The starting design is a nanobody that sits against a nucleoside-diphosphate sugar epimerase from Thalassospira, making most of its contacts through CDR3.

Target sequence: MTILITGATGQLGSLVVKHLLDRIPANDIAVSVRGPEKAADLSAKGIDTALIISAEDDNAKRIAQHRTAVDAAKASGVKHIVYTSIIDPKADADFTYSAIHLDTENYIRESGLAYTLLRNSFYADLLLAGVPHALETGDFGAPAGDAKITYIPRNDLAEAAATVLANPADHINKTYDLTGTKGVTHDEIASYIANATGKPVKFVDLPAEVHTGILSGLGLPGHLIEALAGLYVGAKKGDYETVSSDFETLVGRKPQSVEDFVAKALK

Starting nanobody, numbered sequentially along the chain: EVQLVESGGGLVQTGDSLRLSCAASGSIFNPLKVAWFRQAPGKQRELVARVFSDGDTEYADFAKVRFTISRDTAKQTVYLQMSSLRPEDTAVYYCAVLEDLIMYWGQGTQVTVSS

In silico complex, binder last:
């Protein structure tokens, strides 16, 4: 039985390979570092289960890339697709990537393949981008208000994916909501940074346009700026606060807390 | 220990060419999805060029004619070929990768163009 991992050299994909090597022989693992593979190439490798990690491109291209990957897998004789989706995917979500994930989930459901949908909450790793500024100025800024977000470390999400890939038959046609153990506020995150470093750090609730201006000044692409702005708008509406026990059910342990994640990342 | 490593910077004359390289050390980045940025002293960091996962490219207006981004998938390396360099191109040049809503930056390589 051969497991294909797309995006294996990316941050999530490389961690999935690492965790999977603890569970199955390396000879049963195939990796892809390029775009969608042709069906003939996949057929020659004898792939039974494929992990499709969501693409990291402009919105208009992502849906087509995901559908092409599913089509290639189906044409090559792959039996089971595992897909990295997002929690609470909606066509009209403020978080603009949500509609992309919903489209791909529906495409997979309609494909006739066995599937497992991993609906990931937002990575705790995202929080580290603001830490250097916070340590320099004392201000950890985001347009987050009092929103609670169930952040979960990328490493935990990779282990959940590896758990599925090690025993695919146990996860046929399942959807898992993979969240942290609680919704955390940005006030709490600032306190975690302060405790971990011994430095004064406070949360500053930014106006949305100030936050967008900061991101634009850093040269971030427009689709990312829009997605990040929408993340916080949705979070303020309560979209990302619901906790699920699916990670613990799947992996047999709780995910790492945001507090512990921050403490370990910051010395 | 994983990092983006820029190389190829240096001191050159107006009109010269340079080729910058960006490689991932370790095993975690896909350098095929790299953007080049630059930051002159006292200025904001600005996009120079980027390559998307499908191979499409985007260039800042000042770079469209004079600079070319390319990639070598076998070496997992992305290049920025800069030609007809001018003193205003003097800056620290950074490569960056966007992944999972996070921008990862290299340490930068200095390019200095004298008159």
């Amino acid at each position: 039985m051969t497991i294909l991992i797309t995006g294996a050299t990316g941050q999530l994909g490389s961690l999935v390979v690492k965790h999977l090597l603890d569970r199955i022989p390396a000879n049963d693992i195939a990796v892809s570092v390029r775009g969608p593979e042709k069906a003939a190439d996949l057929s020659a490798k004898g792939i039974d289960t494929a992990l499709i990690i969501s693409a990291e491109d402009d919105n208009a291209k992502r849906i087509a890339q995901h559908r092409t990957a599913v089509d290639a897998a189906k044409a090559s004789g792959v039996k089971h697709i595992v897909y990295t989706s997002i929690i609470d995917p909606k066509a009209d979500a403020d978080f603009t990537y949500s509609a992309i994930h919903l489209d791909t989930e529906n495409y997979i459901r309609e494909s006739g393949l066995a599937y497992t949908l991993l609906r990931n909450s937002f990575y705790a790793d995202l929080l580290l981008a603001g830490v250097p500024h916070a340590l320099e100025t004392g201000d950890f800024g985001a347009p987050a208000g009092d929103a609670k977000i169930t952040y979960i470390p990328r490493n935990d999400l990779a282990e959940a994916a590896a758990t599925v890939l090690a025993n695919p038959a146990d996860h046929i046609n399942k959807t898992y909501d993979l969240t942290g153990t609680k919704g955390v506020t940005h006030d709490e995150i600032a306190s975690y940074i302060a405790n971990a470093t011994g430095k004064p750090v406070k949360f500053v609730d930014l106006p949305a346009e100030v936050h967008t201006g900061i991101l634009s000044g850093l040269g971030l692409p427009g689709h990312l700026i829009e997605a990040l702005a929408g993340l916080y708008v949705g979070a303020k509406k309560g979209d990302y606060e619901t906790v699920s026990s699916d990670f613990e059910t799947l992996v047999g342990r709780k995910p790492q807390s945001v507090e512990d994640f921050v403490a370990k990342a910051l010395k | 220990e994983v990092q983006l490593v820029e190389s190829g910077g240096g001191l050159v004359q107006t009109g010269d060419s340079l080729r910058l390289s960006c490689a991932a050390s370790g095993s975690i980045f896909n350098p095929l999805k790299v953007a080049w940025f630059r930051q002159a002293p006292g200025k904001q960091r600005e996009l120079v060029a980027r390559v998307f996962s499908d191979g499409d490219t985007e260039y800042a207006d000042f770079a469209k004619v004079r600079f070319t981004i390319s990639r070598d998938t076998a070496k997992q390396t992305v290049y920025l070929q800069m030609s007809s360099l001018r003193p205003e191109d003097t800056a620290v040049y950074y490569c960056a990768v966007l992944e999972d809503l996070i921008m990862y930056w290299g340490q930068g390589t200095q390019v200095t163009v004298s008159s």

Binder residues Leu98 to Tyr104 reach target Gln11, Tyr123, Arg154 and a nonpolar patch including Leu126 and Leu224. CDR1 meets the target's glycine-rich loop at Thr9, while CDR2 faces its Asp57 and Lys61. All structures and effects on binding are computed estimates, untested by experiment. Each candidate is made from the best design so far, called the parent.

The first candidate is D56E+Y104V. Binder Asp56 forms a salt bridge with target Lys61, and Tyr104 lies against target Gln11 while hydrogen bonding to Arg154. The predicted consequence for complex formation is a loss. No reliable pose emerges. Glutamate keeps the charge, whereas valine has neither tyrosine's reach nor its hydroxyl, making Y104V a plausible but unproven cause.

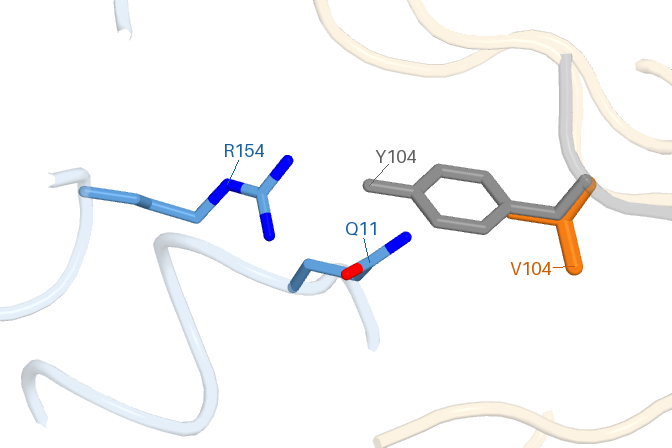
Y104V beside target Gln11 and Arg154, with the old side chain gray, the new one orange and target residues blue. Each close-up shows one of several predicted models, with close polar atoms joined by dashes; the description keeps to bonds found in a majority of the models.

In F52N+E99N, binder Phe52 only grazes target Asp57, while Glu99 rests on target Gly10 and Gln11 and hydrogen bonds to the latter's backbone. The candidate is predicted to underperform the parent, and its placement is uncertain. Asparagine, shorter and uncharged, may fail to replace Glu99, though removing the ring at 52 could also matter.

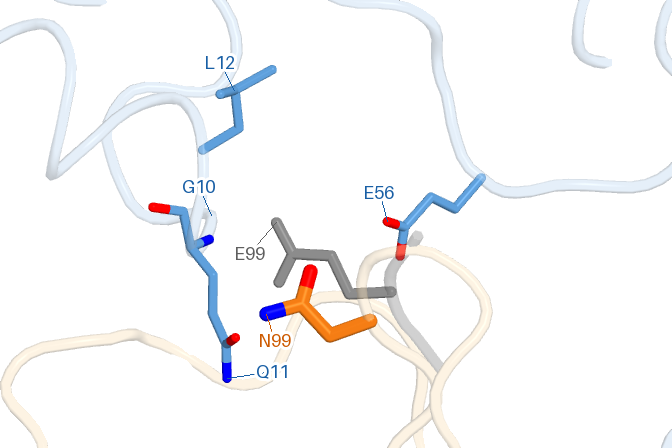
E99N near target Gly10, Gln11 and Leu12.

F52M+D100Y+L101S+Y104I changes Phe52, Tyr104 and the center of CDR3. There, binder Asp100 pairs with target Arg154, touches Tyr123 and bonds through its backbone to Glu56, uncomfortably near that residue's like charge. Binder Leu101 nestles among target Phe95, Tyr97, Phe122 and Leu224. Against the parent, the modelled result is worse, with no dependable pose. A small polar serine seems ill suited to those nonpolar surfaces, but the edits cannot be separated.

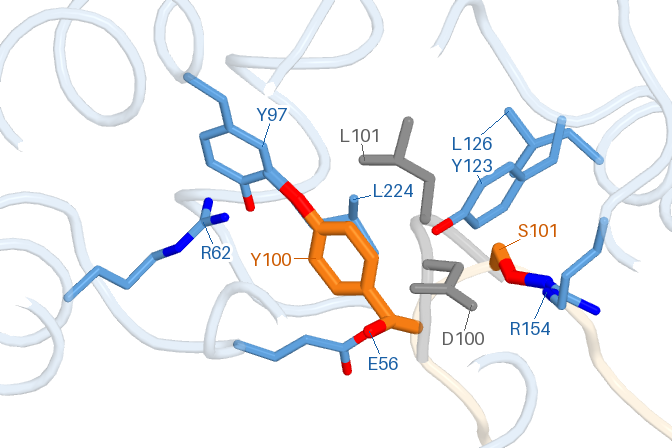
D100Y and L101S among target Tyr97, Tyr123, Arg154 and Leu224.

F29T+D100Y replaces the same aspartate along with binder Phe29, whose backbone hydrogen bonds to that of target Thr9. The prediction is a far better binder. Tyr100 lies against target Tyr123 and bonds to its backbone. Thr29 only brushes the glycine-rich loop, but binder Ile28 now bonds to Thr9 and Ser27 meets Gln11, while Glu99 loosens its hold. Relief of the repulsion with Glu56 and the resettling of CDR1 may both contribute. This pair is carried forward.

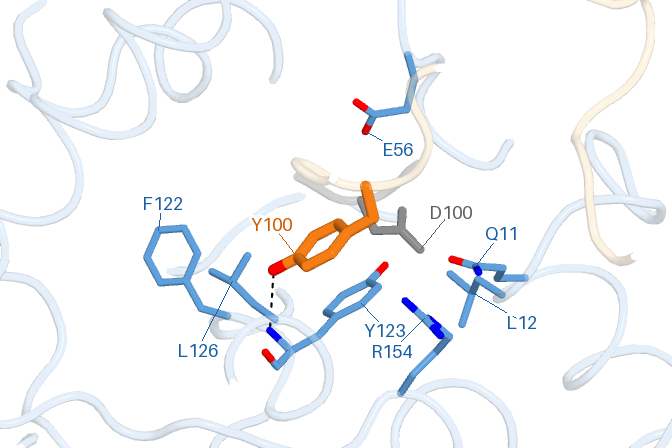
D100Y near target Glu56, Tyr123 and Arg154.

K33M+Y100D alters binder Lys33, which hydrogen bonds to the backbone of target Glu56, and removes the Tyr100 ring from target Tyr123. Here the edits sharply lower predicted binding, leaving no well-defined complex. Losing a positive charge while restoring a negative one near Glu56 may be unfavorable in this pose.

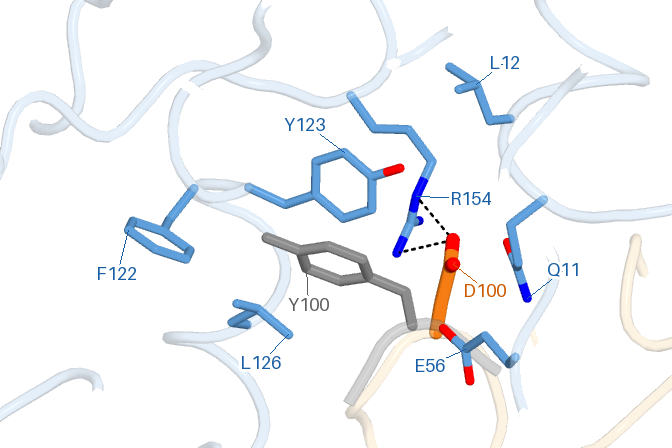
Y100D near target Glu56, Tyr123 and Arg154.

S27D+D54K+Y100S+L101Y touches all three loops. Binder Ser27 contacts target Gln11, Asp54 pairs with Lys61, Tyr100 holds Tyr123, and Leu101 sits among Tyr97, Leu126, Leu224 and Leu228. Binding drops steeply, according to the model, and the pose is unresolved. Possible causes include a lysine facing target Lys61, the missing ring at 100 and crowding at 101.

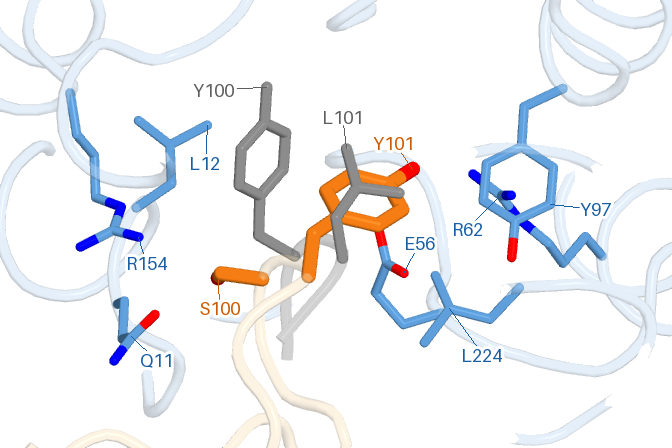
L101Y and Y100S laid onto the parent's pose, near target Glu56, Tyr97 and Leu224.

K33Y+E99T replaces binder Lys33, bonded to target Glu56, and Glu99, now in only light contact with target Gln11. The computed effect on complex formation is a large loss, without a trustworthy pose. Both replacements of Glu99 so far accompany that result, so it may matter more than its contacts suggest, although the lysine is also gone.

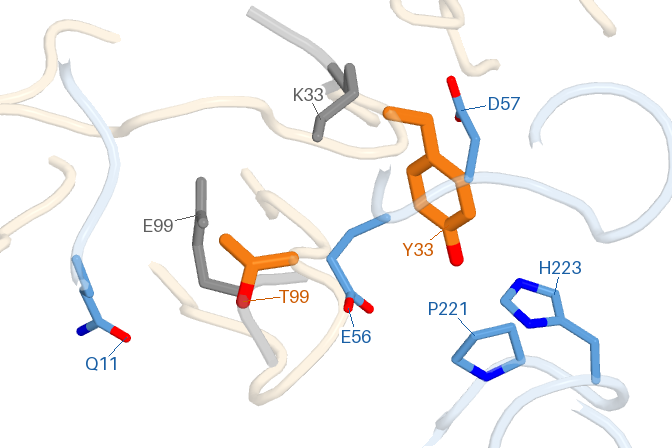
K33Y and E99T laid onto the parent's pose, near target Gln11, Glu56 and Pro221.

In S53N+I102L, binder Ser53 hydrogen bonds to target Asp57 and Gln65, and Ile102 leans on target Leu126. The candidate roughly matches the parent in predicted binding. Asn53 keeps those bonds and adds one to the Glu56 backbone, and Leu102 still meets Leu126, but binder Leu98 leaves target Leu224. Both edits conserve side-chain character, which may explain the tie. The parent is retained.

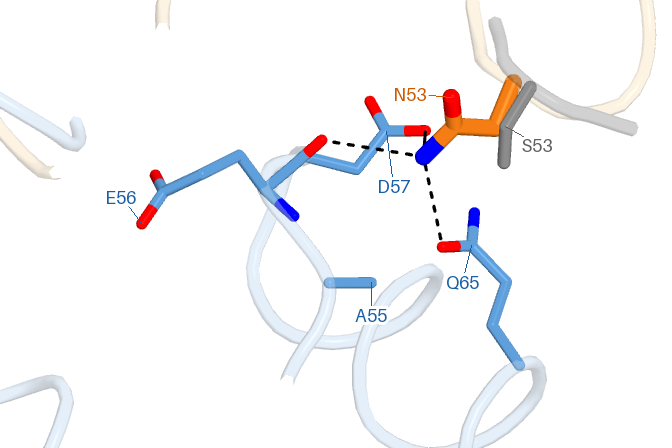
S53N beside target Glu56, Asp57 and Gln65.

G26T+F52I changes binder Gly26, at the fringe of target Thr9, and Phe52, which in this parent lies against target Asp57 and Lys61. The modelled comparison comes out worse. Thr26 finds no lasting partner, and Ile52 scarcely reaches the ring's former neighbors. Binder Ile28 loses its bonds to Thr9, despite new bonds from CDR3. CDR1 may need glycine's flexibility, or isoleucine may cover too little surface.

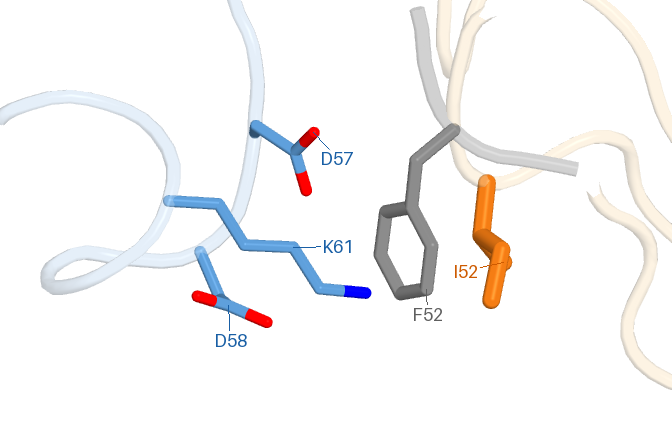
F52I near target Asp57, Asp58 and Lys61.

I28S+P31H+S53Q+Y100I involves binder Pro31, which has no stable partner, and three engaged residues: Ile28 at target Thr9, Ser53 at Asp57 and Gln65, and Tyr100 at Tyr123. This is expected to be a much worse binder, and it cannot be placed with confidence. Isoleucine cannot make tyrosine's side-chain hydrogen bond, but any of the edits could contribute.

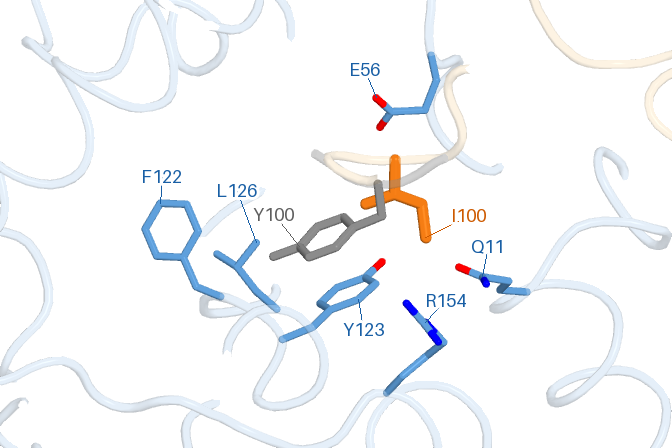
Y100I laid onto the parent's pose, near target Glu56, Tyr123 and Arg154.

K33Y+F52N removes binder Lys33 from target Glu56 and Phe52 from target Asp57 and Lys61. Here the pair lowers computed binding. Tyr33 reaches target Pro221 instead, Asn52 hardly meets Asp57, and binder Ser53 gives up bonds to Asp57 and Gln65. New CDR1 contacts apparently do not repay the loosening of CDR2.

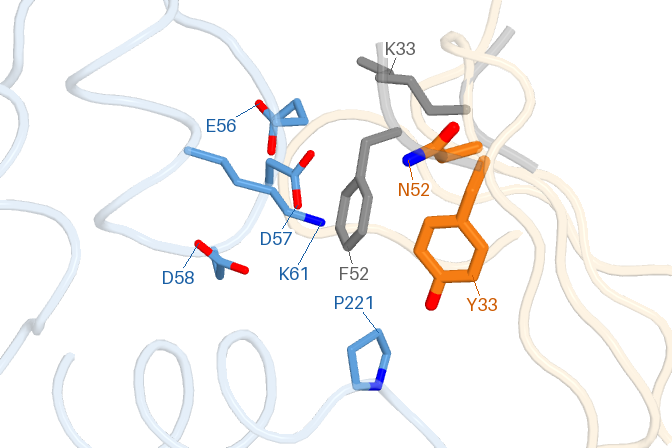
K33Y and F52N near target Glu56, Asp57, Lys61 and Pro221.

K33R+Y100F makes conservative changes to binder Lys33 and Tyr100, which bond to the backbones of target Glu56 and Tyr123, respectively. Predicted binding falls a long way. Arg33 keeps its bond and also touches Asp57. Phe100 stays against Tyr123 and gains a backbone bond to Glu56, but has no hydroxyl to offer Tyr123. That absence may matter, though the contacts hardly explain so large a drop.

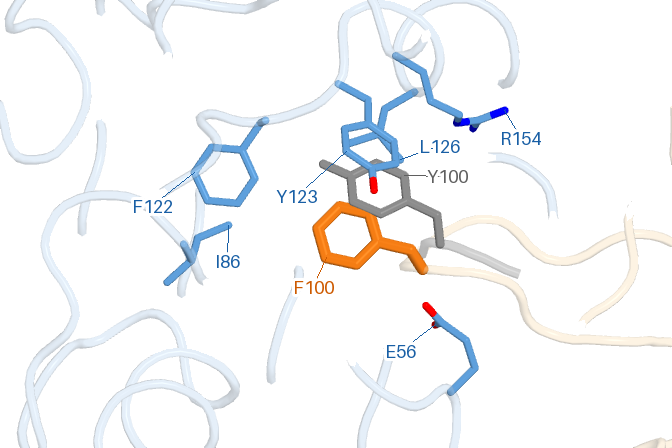
Y100F near target Glu56, Phe122 and Tyr123.

T29F+K33M+F52L+I102L replaces binder Thr29 at the edge of the glycine-rich loop, Lys33 at target Glu56, Phe52 at Asp57 and Lys61, and Ile102 at Leu126. The predicted effect on complex formation is a gain. The pose shifts: Met33 settles on target Gly219 and Leu220, Leu52 on Pro221, and Leu102 on Asp125 and Leu126, while Phe29 just brushes Thr9. Binder Leu32, Phe37 and Arg50 also engage the target's 218–221 stretch as Ser53 leaves Asp57. Flexible nonpolar side chains seem to suit this largely nonpolar surface, though no edit can be credited alone. This becomes the parent.

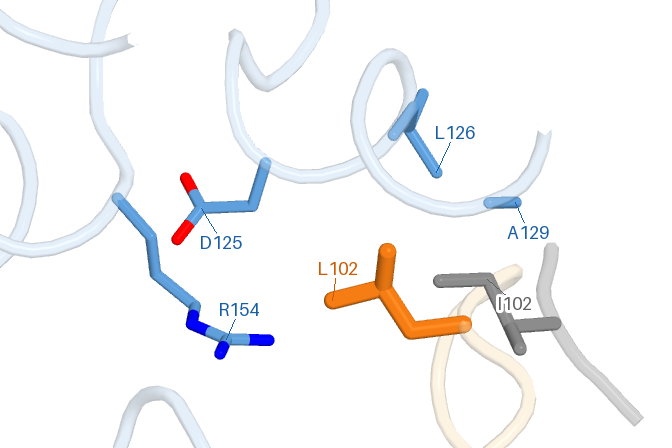
I102L beside target Asp125, Leu126 and Ala129.

In S27G+P31A+D54E+Y100F, binder Ser27 now hydrogen bonds to target Gln11 and Ser14, Pro31 remains free, Asp54 pairs with Lys61, and Tyr100 lies against Glu56 and Tyr123. In the model, the candidate underperforms the parent. Gly27 disengages, Ala31 only skims Glu56, Glu54 trades the salt bridge for proximity to negatively charged Asp57, and Phe100 leaves Tyr123. The lost polar contacts probably add up.

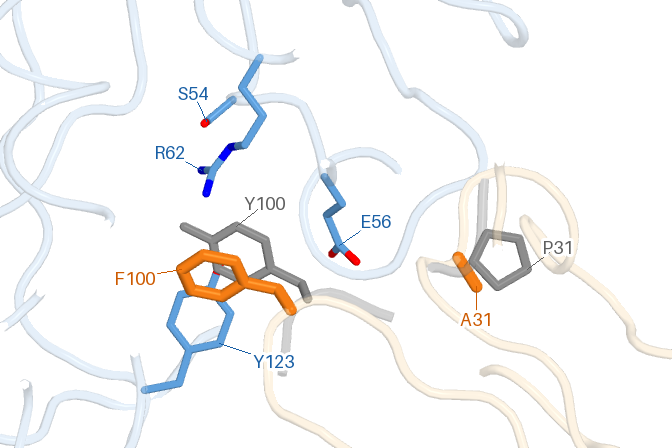
Y100F and P31A near target Ser54, Glu56 and Tyr123.

F29Y+Y100D changes binder Phe29, in faint contact with target Thr9, and Tyr100, against target Glu56 and Tyr123. Relative to the parent, the computed result is better. Tyr29 fits against target Gly7, Thr9, Gly10, Val33 and Arg34, and hydrogen bonds to the backbones of Arg34 and Gly35. Asp100 bonds to Tyr123 and restores the Arg154 salt bridge, although it remains near Glu56 and binder Leu101 leaves Leu224. Met33 and Asp100 fared badly together earlier, so their value evidently depends on context, perhaps the shifted pose or the Tyr29 anchor. Both new edits are kept.

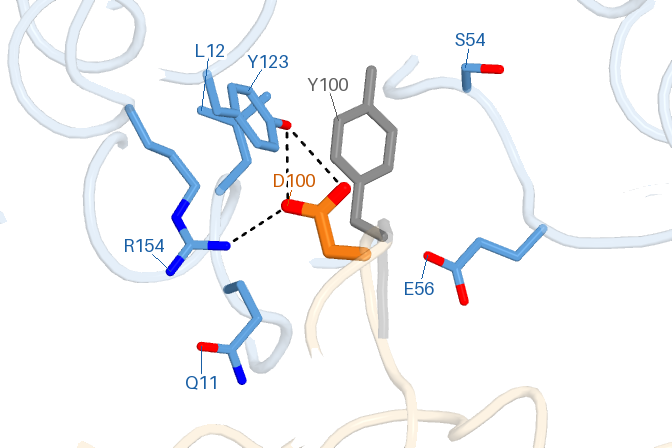
Y100D near target Gln11, Glu56, Tyr123 and Arg154.

M33Y+L101M replaces binder Met33, on target Gly219 and Leu220, and Leu101, which touches target Leu126 and bonds through its backbone to Glu56. The prediction is a far worse binder. Tyr33 adds Pro221 and a bond to the Leu218 backbone, and Met101 extends to Leu224 and Leu228. However, the bond to Glu56 disappears and binder Tyr104 loses Gln11. The new side chains may gain local contacts by pulling CDR3 out of position.

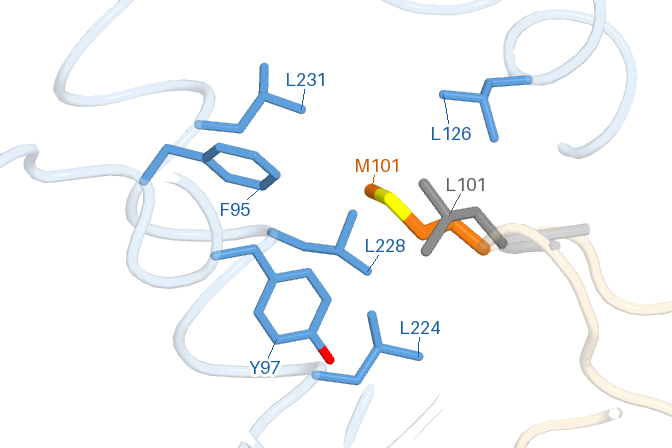
L101M among target Tyr97, Leu126, Leu224 and Leu228.

The best design overall is therefore the F29Y+Y100D candidate, which differs from the start by F29Y+K33M+F52L+I102L. It has a confidently modelled interface and is predicted to bind far better than the starting nanobody.

Final sequence: EVQLVESGGGLVQTGDSLRLSCAASGSIYNPLMVAWFRQAPGKQRELVARVLSDGDTEYADFAKVRFTISRDTAKQTVYLQMSSLRPEDTAVYYCAVLEDLLMYWGQGTQVTVSS

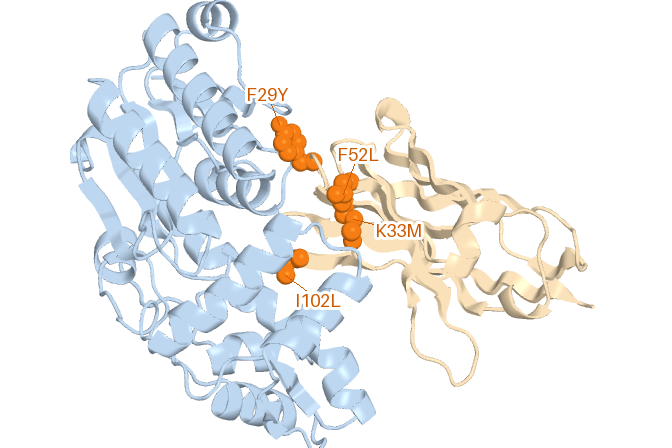
The final complex, with the target pale blue, the binder pale orange and side chains that differ from the start as orange spheres.

Against this target, the predictions favor polar anchors alongside nonpolar packing. In CDR1, they favor tyrosine at binder position 29, offering a ring to the glycine-rich loop and a hydroxyl to nearby backbone, with serine at 27 bonding to target Gln11 and Ser14. The target's 218–221 stretch suits methionine at 33 and leucine at 52, supported by binder Leu32, Phe37 and Arg50.

In CDR3, leucines at 98, 101 and 102 cover target Leu220, Leu224 and Leu126, while Glu99 meets Gln11 and Tyr104 bonds to Gln11 and Arg154. Position 100 appears to want a side chain able to hydrogen bond near target Tyr123 and Arg154, with tyrosine or aspartate favored according to context.

The predictions disfavor tyrosine at 33, phenylalanine, isoleucine or serine at 100, and replacing Glu99, Leu101 or Tyr104, although each was tested only alongside other edits. Added contacts are a poor bargain when they cost the existing anchors.